The target is a flavodoxin-like fold domain-containing protein from Actinomycetota.

Target sequence: MRVLVVNAYPVTHPDSSVVQQAIDMLHAQGHEIEHLPLEADEFATMMTAAERTAYETNAPLLAEETRASAVSVQAADALLFCYPTTLFGPPPRLKSWLERVMVIDVAFVFDDKQRVRPGLLNIRRIGVITTTPHSKRVTLRARDLGYRTFMRTLRLNCHPLCRRTFVRMPTQAPAGRYVDRFHRALRGW
Starting binder sequence: MAAAYSERLFRVIFGDADLDPSAREQLLDFADEFLNEEGNGFANFYQLEEFVEEVEDEYERLRR

Predicted structure:
């Protein structure tokens, strides 16, 4: 498969090595990898005034980095999101990327009767790898916004048989059981 | 042709187990009405998130 790895770890984040480990494993399985780091300022947390106007007139994708991301999504067979959990969900830069890239003619299409339809029918697998400072008990008491965003909301747009993979690990986790879980989660890709 | 979002709800979001057939049909009708009302629809991810939240709330109402 062609896998787009959307990486929302800061370059200096202590857990950022999980991204390269996932890439190396998927390469070893014969996948083609496109790595998209969201560390640059072009993936800011807010829409520009021009982007807001484009949404209001159904003419999105004015920014060059947003347009390039849309091309990468449309070329992919699978999406893998990698991020440090922030306030029980994806960090602001990943949320901004979703809002600016997952738009009409990318994530959605209009049919002949102007009804909105799923547009990510090319995506056959959607995955998340996240590290969290929160315990399993605390996560269960709070809504898991990362799970909802990717495994429910985004998944609705994907291929009808799209498979979901969700890996949650403690921040700075020692090797062992979590490595085995990480390997099992990606081995079926 | 891409299937309607309402057709995906039970496979992706809810599964089959928690609603009787009448309540399931009411939820599907709610979702279809939300998407097909004049001037309704979504063009961005925020509006899709709002749709999912409204359908989840209606599911919980019908389940009780």
């Amino acid at each position: 498969m062609r896998v787009l790895v959307v990486n929302a770890y800061p370059v200096t984040h202590p857990d950022s090595s999980v991204v390269q480990q996932a890439i190396d494993m998927l390469h070893a399985q014969g996948h083609e990898i496109e790595h998209l780091p969201l560390e640059a300022d072009e993936f800011a947390t807010m829409m520009t005034a021009a982007e807001r106007t484009a949404y209001e007139t159904n003419a999105p994708l004015l920014a060059e980095e947003t347009r390039a991301s849309a091309v990468s999504v449309q070329a992919a067979d699978a999406l893998l999101f990698c991020y440090p959990t922030t306030l029980f969900g994806p960090p602001p830069r990943l949320k901004s990327w979703l809002e600016r890239v997952m738009v009409i003619d990318v994530a959605f299409v209009f049919d002949d009767k102007q009804r909105v339809r799923p547009g990510l029918l090319n995506i056959r697998r959607i995955g998340v790898i996240t590290t969290t400072p929160h315990s399993k008990r605390v996560t269960l008491r709070a809504r898991d916004l990362g799970y909802r965003t990717f495994m429910r909301t985004l998944r609705l747009n994907c291929h009808p048989l799209c498979r979901r993979t969700f890996v949650r690990m403690p921040t700075q986790a020692p090797a062992g059981r979590y490595v085995d879980r990480f390997h099992r989660a990606l081995r079926g890709w | 042709m891409a299937a309607a979002y309402s057709e995906r709800l039970f496979r992706v979001i809810f599964g089959d187990a928690d609603l009787d057939p009448s309540a399931r049909e009411q939820l599907l009708d709610f979702a279809d009405e939300f998407l097909n009302e004049e001037g309704n629809g979504f063009a961005n991810f925020y509006q899709l998130e709002e749709f999912v939240e409204e359908v989840e709330d209606e599911y919980e109402r019908l389940r009780r």

Nothing here has been measured at the bench: every structure and every effect on binding is a computed prediction.

## Trial 1: Leu35Thr

The starting binder is the first incumbent. Its Leu35, in helix 2, makes only slight contact with the target's Val116. What happens when this leucine becomes threonine?

The edit is predicted to improve binding, so Leu35Thr is carried forward. Thr35 now sits firmly against Val116. Elsewhere the binder's Arg11 gains contact with the target's Pro160 and Phe51 with Leu156, while Val52 loses Thr153. A likely reason is size: threonine is smaller than leucine but still offers a methyl group to the valine.

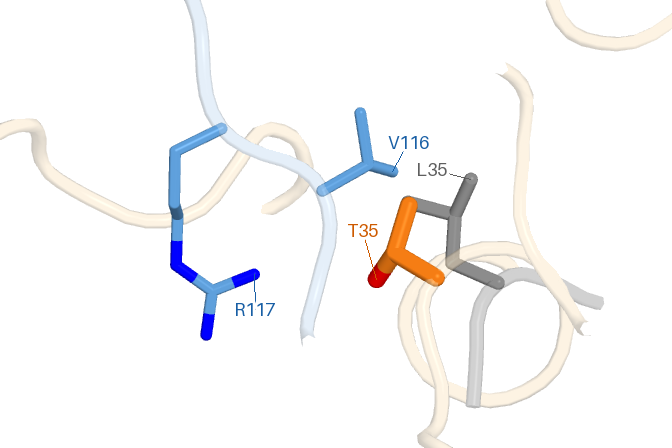
Close-up of Leu35Thr, with the old side chain gray, the new one orange, and the target's Val116 and Arg117 blue. In every panel, a dashed line is a polar contact in that particular model; a bond that most other predictions lack is treated as absent in the text.

## Trial 2: Ala43Pro

Ala43 lies in the loop before helix 3, where its backbone shares a hydrogen bond with the backbone of the target's Ile104. Can proline take its place?

The edit is predicted to impair binding, and the incumbent stays. Pro43 grazes Asn58, Val103, Ile104, Phe108 and Val116, but the hydrogen bond to Ile104 is gone. Proline's backbone has less capacity for hydrogen bonding than alanine's, which probably matters here. Tyr5, Glu49 and Glu56 of the binder each gain a contact, apparently without making up the loss.

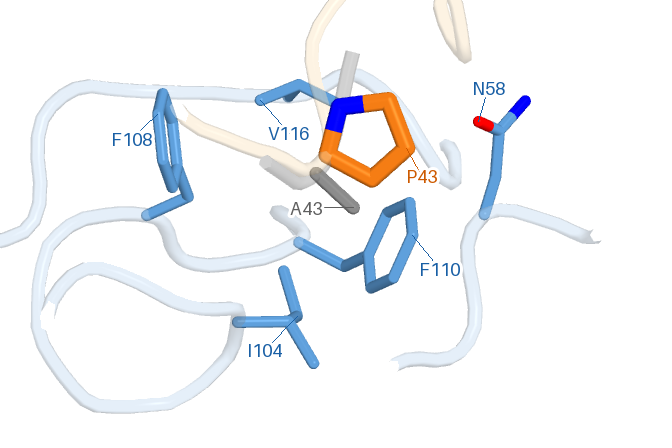
Close-up of Ala43Pro with the target's Asn58, Ile104, Phe108, Phe110 and Val116.

## Trial 3: Glu56Gly

Glu56, in helix 3, forms salt bridges with two target arginines, Arg148 and Arg152. How much depends on that side chain, if glycine removes it?

A great deal, it seems: the edit is predicted to impair binding severely, and the incumbent stays. The model no longer places the binder dependably, so there are no new contacts to read. The simplest inference is that glycine, with no side chain, leaves two positive charges without their negative partner.

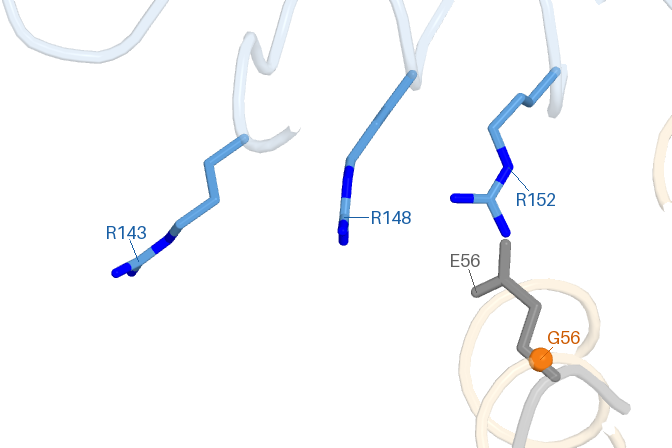
Close-up of Glu56Gly with the target's Arg143, Arg148 and Arg152.

## Trial 4: Arg8Met, Val12Met and Glu56Lys

Three edits arrive together. Arg8, in helix 1, rests against the target's Pro118 and its side chain hydrogen-bonds to the backbone of Leu156 and Cys158, although it also lies near the like-charged Arg155. Val12, one turn along, touches Arg155 and Leu156, and its backbone hydrogen-bonds to Arg164. Glu56 holds its salt bridges with Arg148 and Arg152. What do two methionines and a lysine do?

Together they are predicted to impair binding by a wide margin, and the incumbent stays. No trustworthy arrangement of the complex emerges. Lysine would set a positive charge against two arginines, a plausible source of trouble, but the trial cannot divide the loss among its edits.

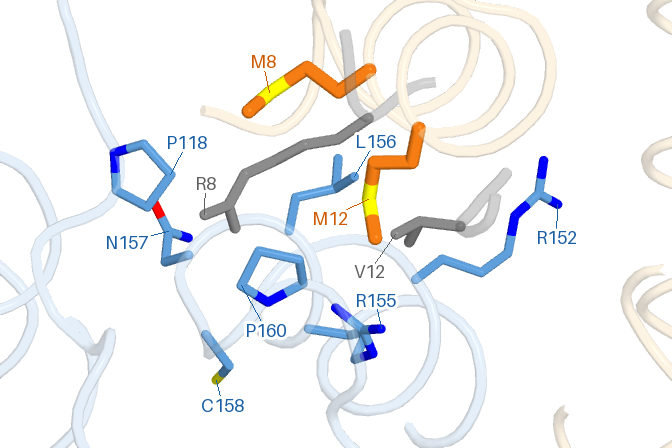
Close-up of Arg8Met and Val12Met with the target's Pro118, Arg152, Arg155, Leu156, Asn157, Cys158 and Pro160.

## Trial 5: Tyr5Val and Arg8Met

Tyr5, in helix 1, lies against the target's Val116, Arg117, Pro118, Leu156 and Asn157, and hydrogen-bonds to Asn157. Arg8 has the contacts just described. Can two uncharged, apolar side chains stand in for them?

The pair is predicted to impair binding severely, so the incumbent stays. Again the model settles on no reliable placement. Neither valine nor methionine can replace the hydrogen bonds of the residues they displace, which may explain the loss, though not which edit costs more.

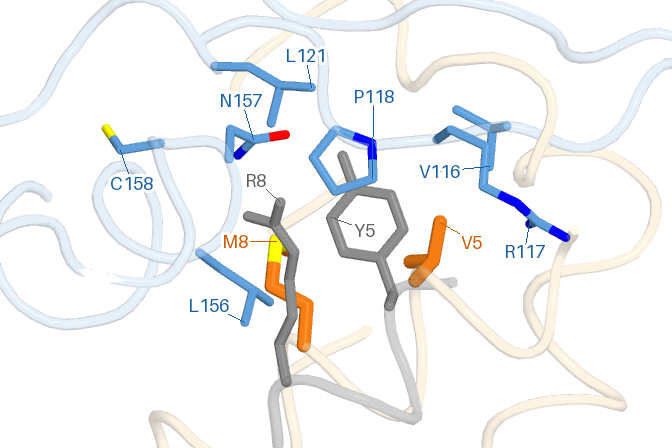
Close-up of Tyr5Val and Arg8Met, laid onto the earlier design's pose, with the target's Val116, Arg117, Pro118, Leu121, Leu156, Asn157 and Cys158.

## Trial 6: Ala4Val, Tyr46Lys and Glu49Ser

All three residues have light contacts: Ala4, in a loop, with the target's Arg117; Tyr46, in helix 3, with Tyr55; and Glu49, also in helix 3, with Thr149 and Thr153. Is there room for gain at such lightly used positions?

Not with these edits, which are predicted to impair binding; the incumbent stays. Val4 does reach Pro118, but Lys46 only brushes Glu99 and Ser49 only brushes Thr153. Elsewhere, Arg8 gains Leu156 and Asn40 gains Phe110, while Arg11 loses Pro160, Thr35 loses Val116 and Phe51 loses Leu156. With gains and losses this mixed, the contacts do not single out a cause.

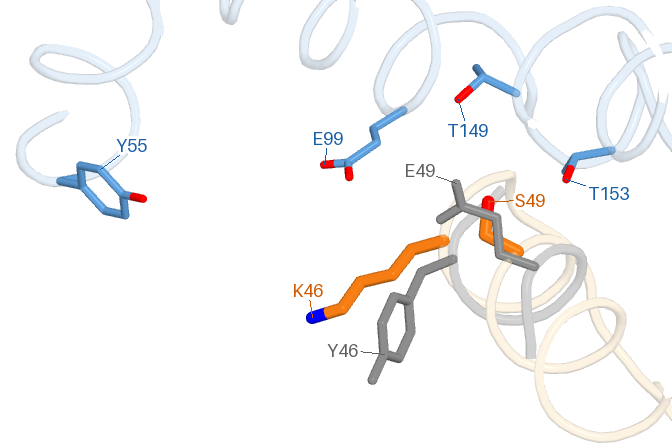
Close-up of Tyr46Lys and Glu49Ser with the target's Tyr55, Glu99, Thr149 and Thr153.

## Trial 7: Ile13Met, Asn44Asp and Phe45Met

Ile13, in helix 1, sits against the target's Arg152. Asn44, in the loop, meets Tyr55. Phe45, at the start of helix 3, nestles among Leu98, Thr149, Thr153 and Leu154. What if the two apolar residues become methionine and the asparagine gains a negative charge?

Binding is predicted to be greatly impaired, and the incumbent stays. The binder's position can no longer be modelled with confidence. Phe45 has the most contacts of the three, so losing its aromatic ring is a reasonable suspect, but nothing here isolates it.

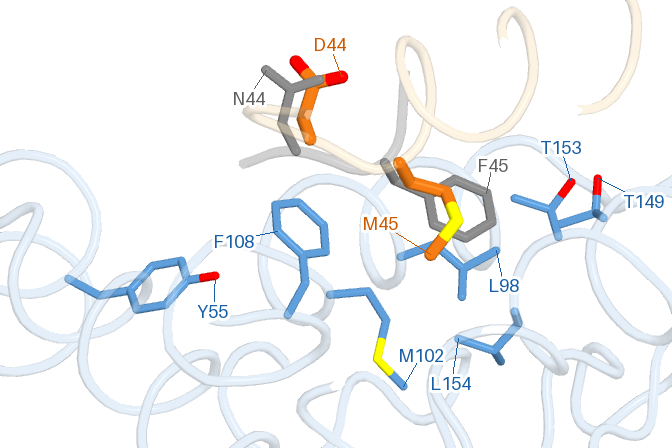
Close-up of Asn44Asp and Phe45Met with the target's Tyr55, Leu98, Met102, Phe108, Thr149, Thr153 and Leu154.

## Trial 8: Gly39Arg and Leu48Ala

Gly39, in a loop, has no steady contact with the target. Leu48, in helix 3, lies against Phe108 and Thr153. What follows from adding a large charged side chain at one position and trimming an apolar one at the other?

The pair is predicted to improve binding, and both edits join the incumbent. Arg39 still finds no steady partner; Ala48 keeps Phe108 but gives up Thr153. Around them, Tyr5 gains a hydrogen bond to the backbone of Arg117, Arg8 gains Leu156, and Glu49 gains a hydrogen bond to Thr149. The smaller alanine may let the surfaces fit better, but the credit cannot be split between the edits.

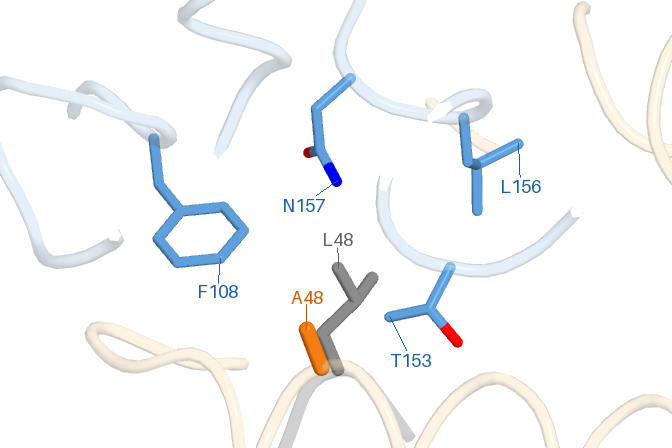
Close-up of Leu48Ala with the target's Phe108, Thr153, Leu156 and Asn157.

## Trial 9: Ala3Asp and Asn44Thr

Ala3, near the start of the chain, just grazes the target's Arg117 and Pro118. Asn44 rests against Tyr55. Does a negative charge near Arg117, with a threonine facing Tyr55, help?

The two edits are predicted to impair binding severely, so the incumbent stays. The model offers no dependable pose. An aspartate near an arginine could look attractive on charge alone, so the contacts do not explain this result.

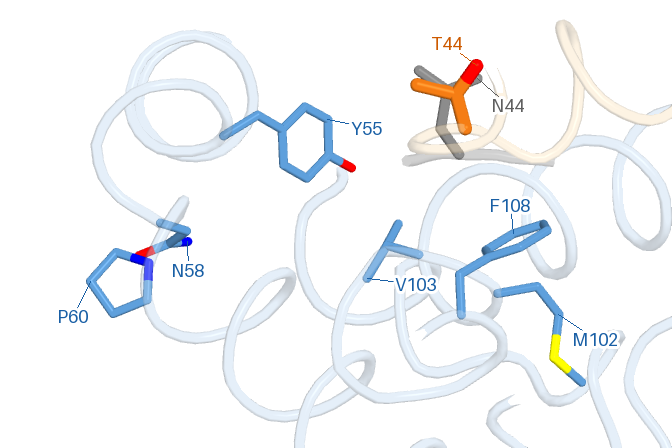
Close-up of Asn44Thr with the target's Tyr55, Asn58, Pro60, Met102, Val103 and Phe108.

## Trial 10: Gly41Trp

Gly41, in the loop leading to helix 3, touches Val116 only lightly. Could a large aromatic side chain find more to hold?

The edit is predicted to impair binding severely, and the incumbent stays. No credible new contacts are modelled. Tryptophan is the bulkiest residue and glycine the smallest, so crowding is a fair guess, though the old contacts say little about it.

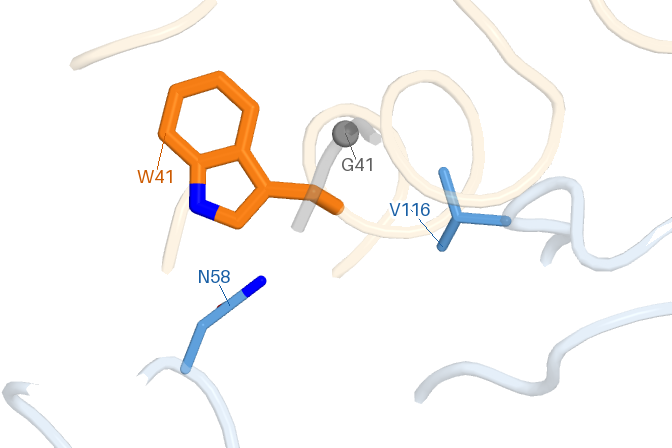
Close-up of Gly41Trp, laid onto the earlier design's pose, with the target's Asn58 and Val116.

## Trial 11: Arg8Ser and Val52Ala

Arg8 touches Pro118 and Leu156, and its side chain hydrogen-bonds to the backbone of Leu156 and Cys158, still close to Arg155. Val52, in helix 3, sits against Thr153. Is a small polar residue enough at position 8, with a smaller apolar one at 52?

Evidently not: together the edits are predicted to impair binding by a large margin, and the incumbent stays. The complex is not modelled reliably. Serine is polar but much shorter than arginine, so it probably cannot reach the same partners; any part played by Val52Ala remains unknown.

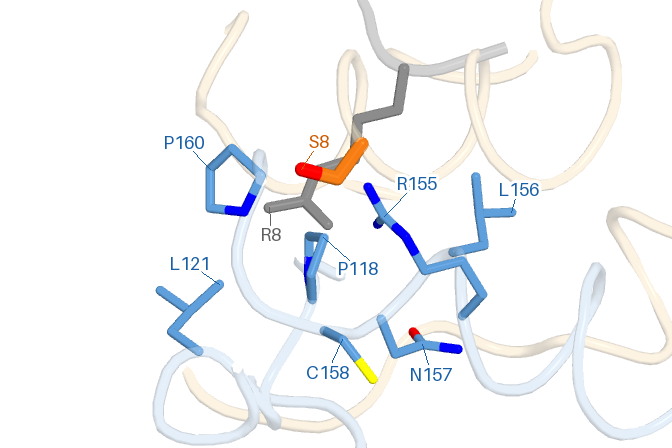
Close-up of Arg8Ser, laid onto the earlier design's pose, with the target's Pro118, Leu121, Arg155, Leu156, Asn157, Cys158 and Pro160.

## Trial 12: Tyr5Phe and Ala43Leu

Tyr5 covers Val116, Arg117, Pro118, Leu156 and Asn157, with hydrogen bonds to Asn157 and to the backbone of Arg117. Ala43 touches Asn58, Pro60 and Ile104 and keeps its backbone hydrogen bond with Ile104. If the aromatic ring stays and the loop residue grows, what happens?

The pair is predicted to impair binding severely; the incumbent stays. The model finds no confident placement. Phenylalanine keeps the ring but lacks tyrosine's hydroxyl, so lost hydrogen bonding is one likely factor, with the bulkier Leu43 a possible second.

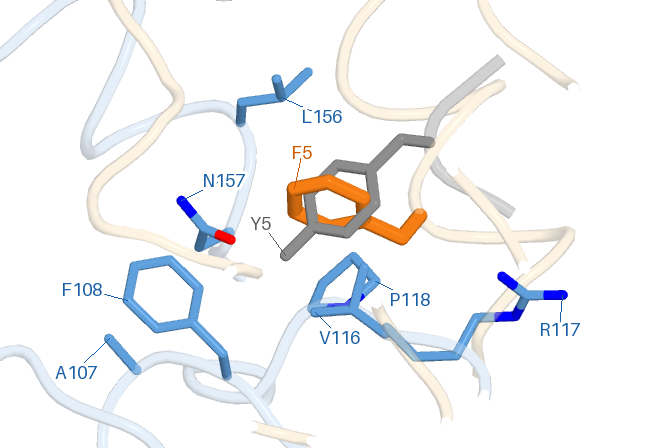
Close-up of Tyr5Phe, laid onto the earlier design's pose, with the target's Ala107, Phe108, Val116, Arg117, Pro118, Leu156 and Asn157.

## Trial 13: Tyr46Pro and Gln47Ala

Tyr46 rests against the target's Tyr55, and its backbone hydrogen-bonds to the same residue. Its neighbor Gln47 hydrogen-bonds to Asn58. Can the start of helix 3 accept proline and alanine side by side?

Binding is predicted to be severely impaired, and the incumbent stays. No reliable contacts replace the old ones. Alanine has no polar group with which to renew the link to Asn58, a plausible contributor, but the two edits are not separated here.

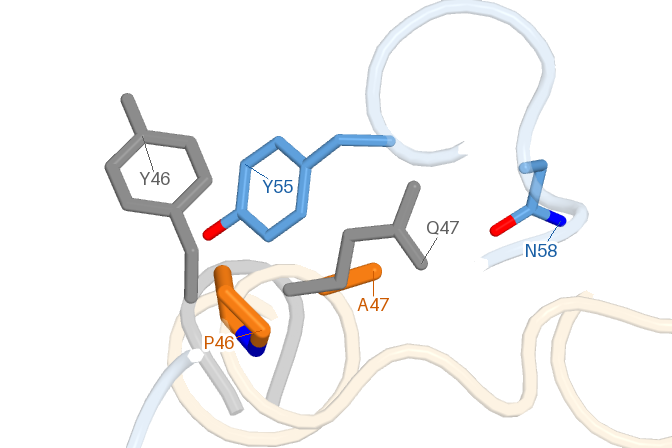
Close-up of Tyr46Pro and Gln47Ala, laid onto the earlier design's pose, with the target's Tyr55 and Asn58.

## Trial 14: Asn44Thr, Tyr46Pro and Glu49Leu

Two of these edits have appeared before in other company. Asn44 and Tyr46 both meet Tyr55, the latter also through a backbone hydrogen bond. Glu49 touches Thr153 and hydrogen-bonds to Thr149. What does this combination do?

It is predicted to improve binding, and all three edits enter the incumbent. Thr44 keeps Tyr55, Pro46 touches both Tyr55 and Glu99, and Leu49 keeps Thr153 while losing the hydrogen bond to Thr149. Less polar side chains seem to suit this stretch, though no single edit earns the credit. Since Thr44 and Pro46 are tolerated here, suspicion in trials 9 and 13 shifts toward Ala3Asp and Gln47Ala.

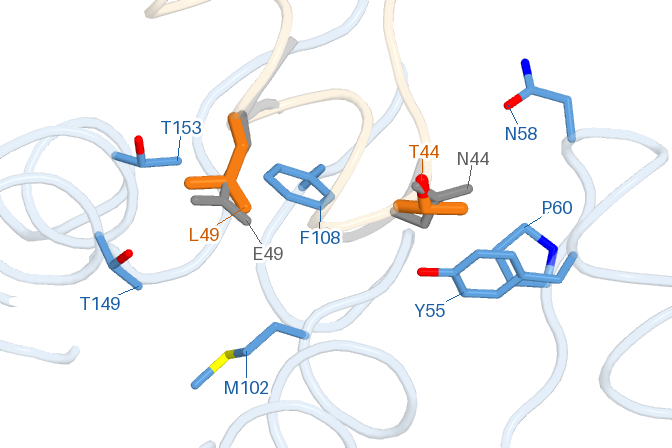
Close-up of Asn44Thr and Glu49Leu with the target's Tyr55, Asn58, Pro60, Met102, Phe108, Thr149 and Thr153.

## Trial 15: Glu38Met and Phe51Leu

Glu38, in a loop, lies against the target's Gln114. Phe51, in helix 3, lies against Leu156. Will apolar, non-aromatic replacements serve as well?

They are predicted to impair binding severely, and the incumbent stays. The model gives no firm pose. Leucine is smaller than phenylalanine and lacks its ring, but one contact apiece hardly accounts for so large a loss.

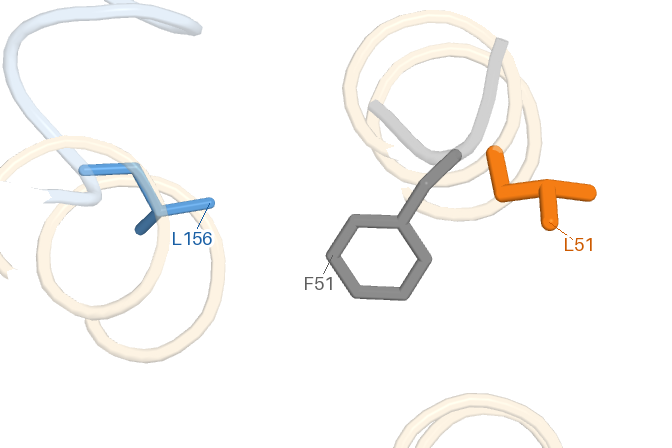
Close-up of Phe51Leu, laid onto the earlier design's pose, with the target's Leu156.

## Trial 16: Arg8Ile

Arg8 still touches Pro118, hydrogen-bonds through its side chain to the backbone of Leu156 and Cys158, and sits near Arg155. With nothing else altered, can isoleucine replace it and relieve the like charges?

On its own, this edit is predicted to impair binding severely, so the incumbent stays. There is no dependable pose to inspect. Isoleucine cannot form arginine's side-chain hydrogen bonds, and that loss probably outweighs any relief from repulsion.

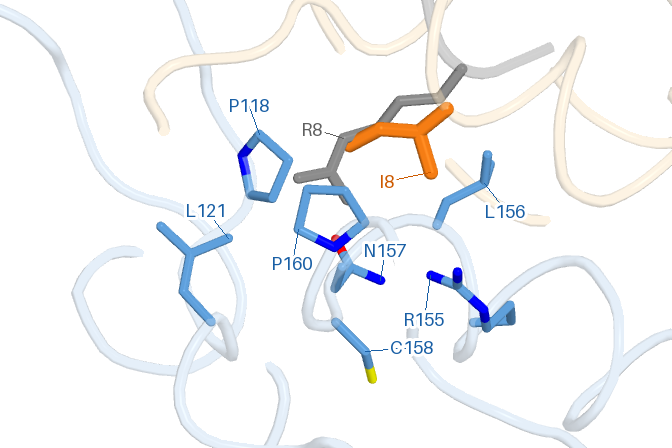
Close-up of Arg8Ile with the target's Pro118, Leu121, Arg155, Leu156, Asn157, Cys158 and Pro160.

## Trial 17: Ala4Pro, Phe34Glu and Ala43Pro

Ala4 grazes Arg117, and Phe34, in helix 2, has no steady target contact. Ala43 touches Asn58, Pro60 and Ile104 and shares its backbone hydrogen bond with Ile104. Does proline at 43 fare differently in this newer incumbent, alongside the other two edits?

The trio is predicted to impair binding severely, and the incumbent stays. Pro4 still only grazes Arg117, Glu34 finds no steady partner, and Pro43 lightly touches Val103, Ile104 and Phe108 without the hydrogen bond. Thr35 also loses its contact and backbone hydrogen bond with Val116, and Asn36 its hydrogen bond to Arg117. Proline's weaker backbone hydrogen bonding again fits, but the other edits may add to the damage.

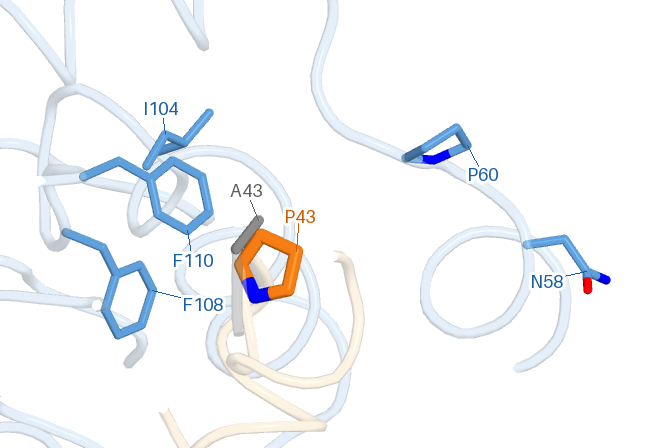
Close-up of Ala43Pro with the target's Asn58, Pro60, Ile104, Phe108 and Phe110.

## The best design

The best design overall is the incumbent from trial 14, which carries Leu35Thr, Gly39Arg, Asn44Thr, Tyr46Pro, Leu48Ala and Glu49Leu. It is predicted to bind far better than the starting binder.

Final binder sequence: MAAAYSERLFRVIFGDADLDPSAREQLLDFADEFTNEERNGFATFPQALEFVEEVEDEYERLRR

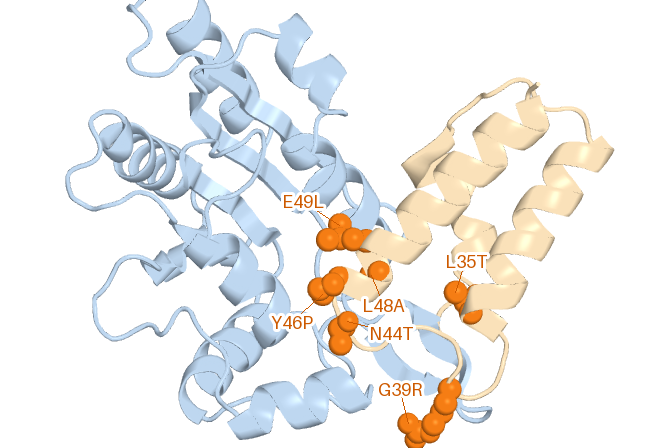
The whole final complex, with the target pale blue, the binder pale orange, and the side chains that differ from the start shown as orange spheres.

## What this target wants from a binder

The predictions favor keeping a long, positively charged, hydrogen-bonding side chain at position 8, facing the backbone of the target's Leu156 and Cys158. Isoleucine fails there alone, and methionine and serine fail in company. At position 56 they favor a negative charge opposite Arg148 and Arg152: glycine fails alone, and lysine fails within a group.

Tyrosine looks best at position 5, where both ring and hydroxyl seem useful, and phenylalanine at 45, among Leu98, Met102, Thr149, Thr153 and Leu154. Both lessons rest on combined edits, as does the case for keeping Gln47 near Asn58 and Phe51 near Leu156.

In the loop before helix 3, small residues are favored. Position 41 should stay glycine rather than tryptophan, and position 43 should stay alanine, since proline there is harmful even alone. Threonine at 35 suits Val116. Along helix 3, proline at 46, alanine at 48 and leucine at 49 belong to favored combinations, but their separate worth is unknown.

Above all, the predictions advise against giving up the charged and hydrogen-bonding anchors at 8 and 56 for apolar contact or for less bulk.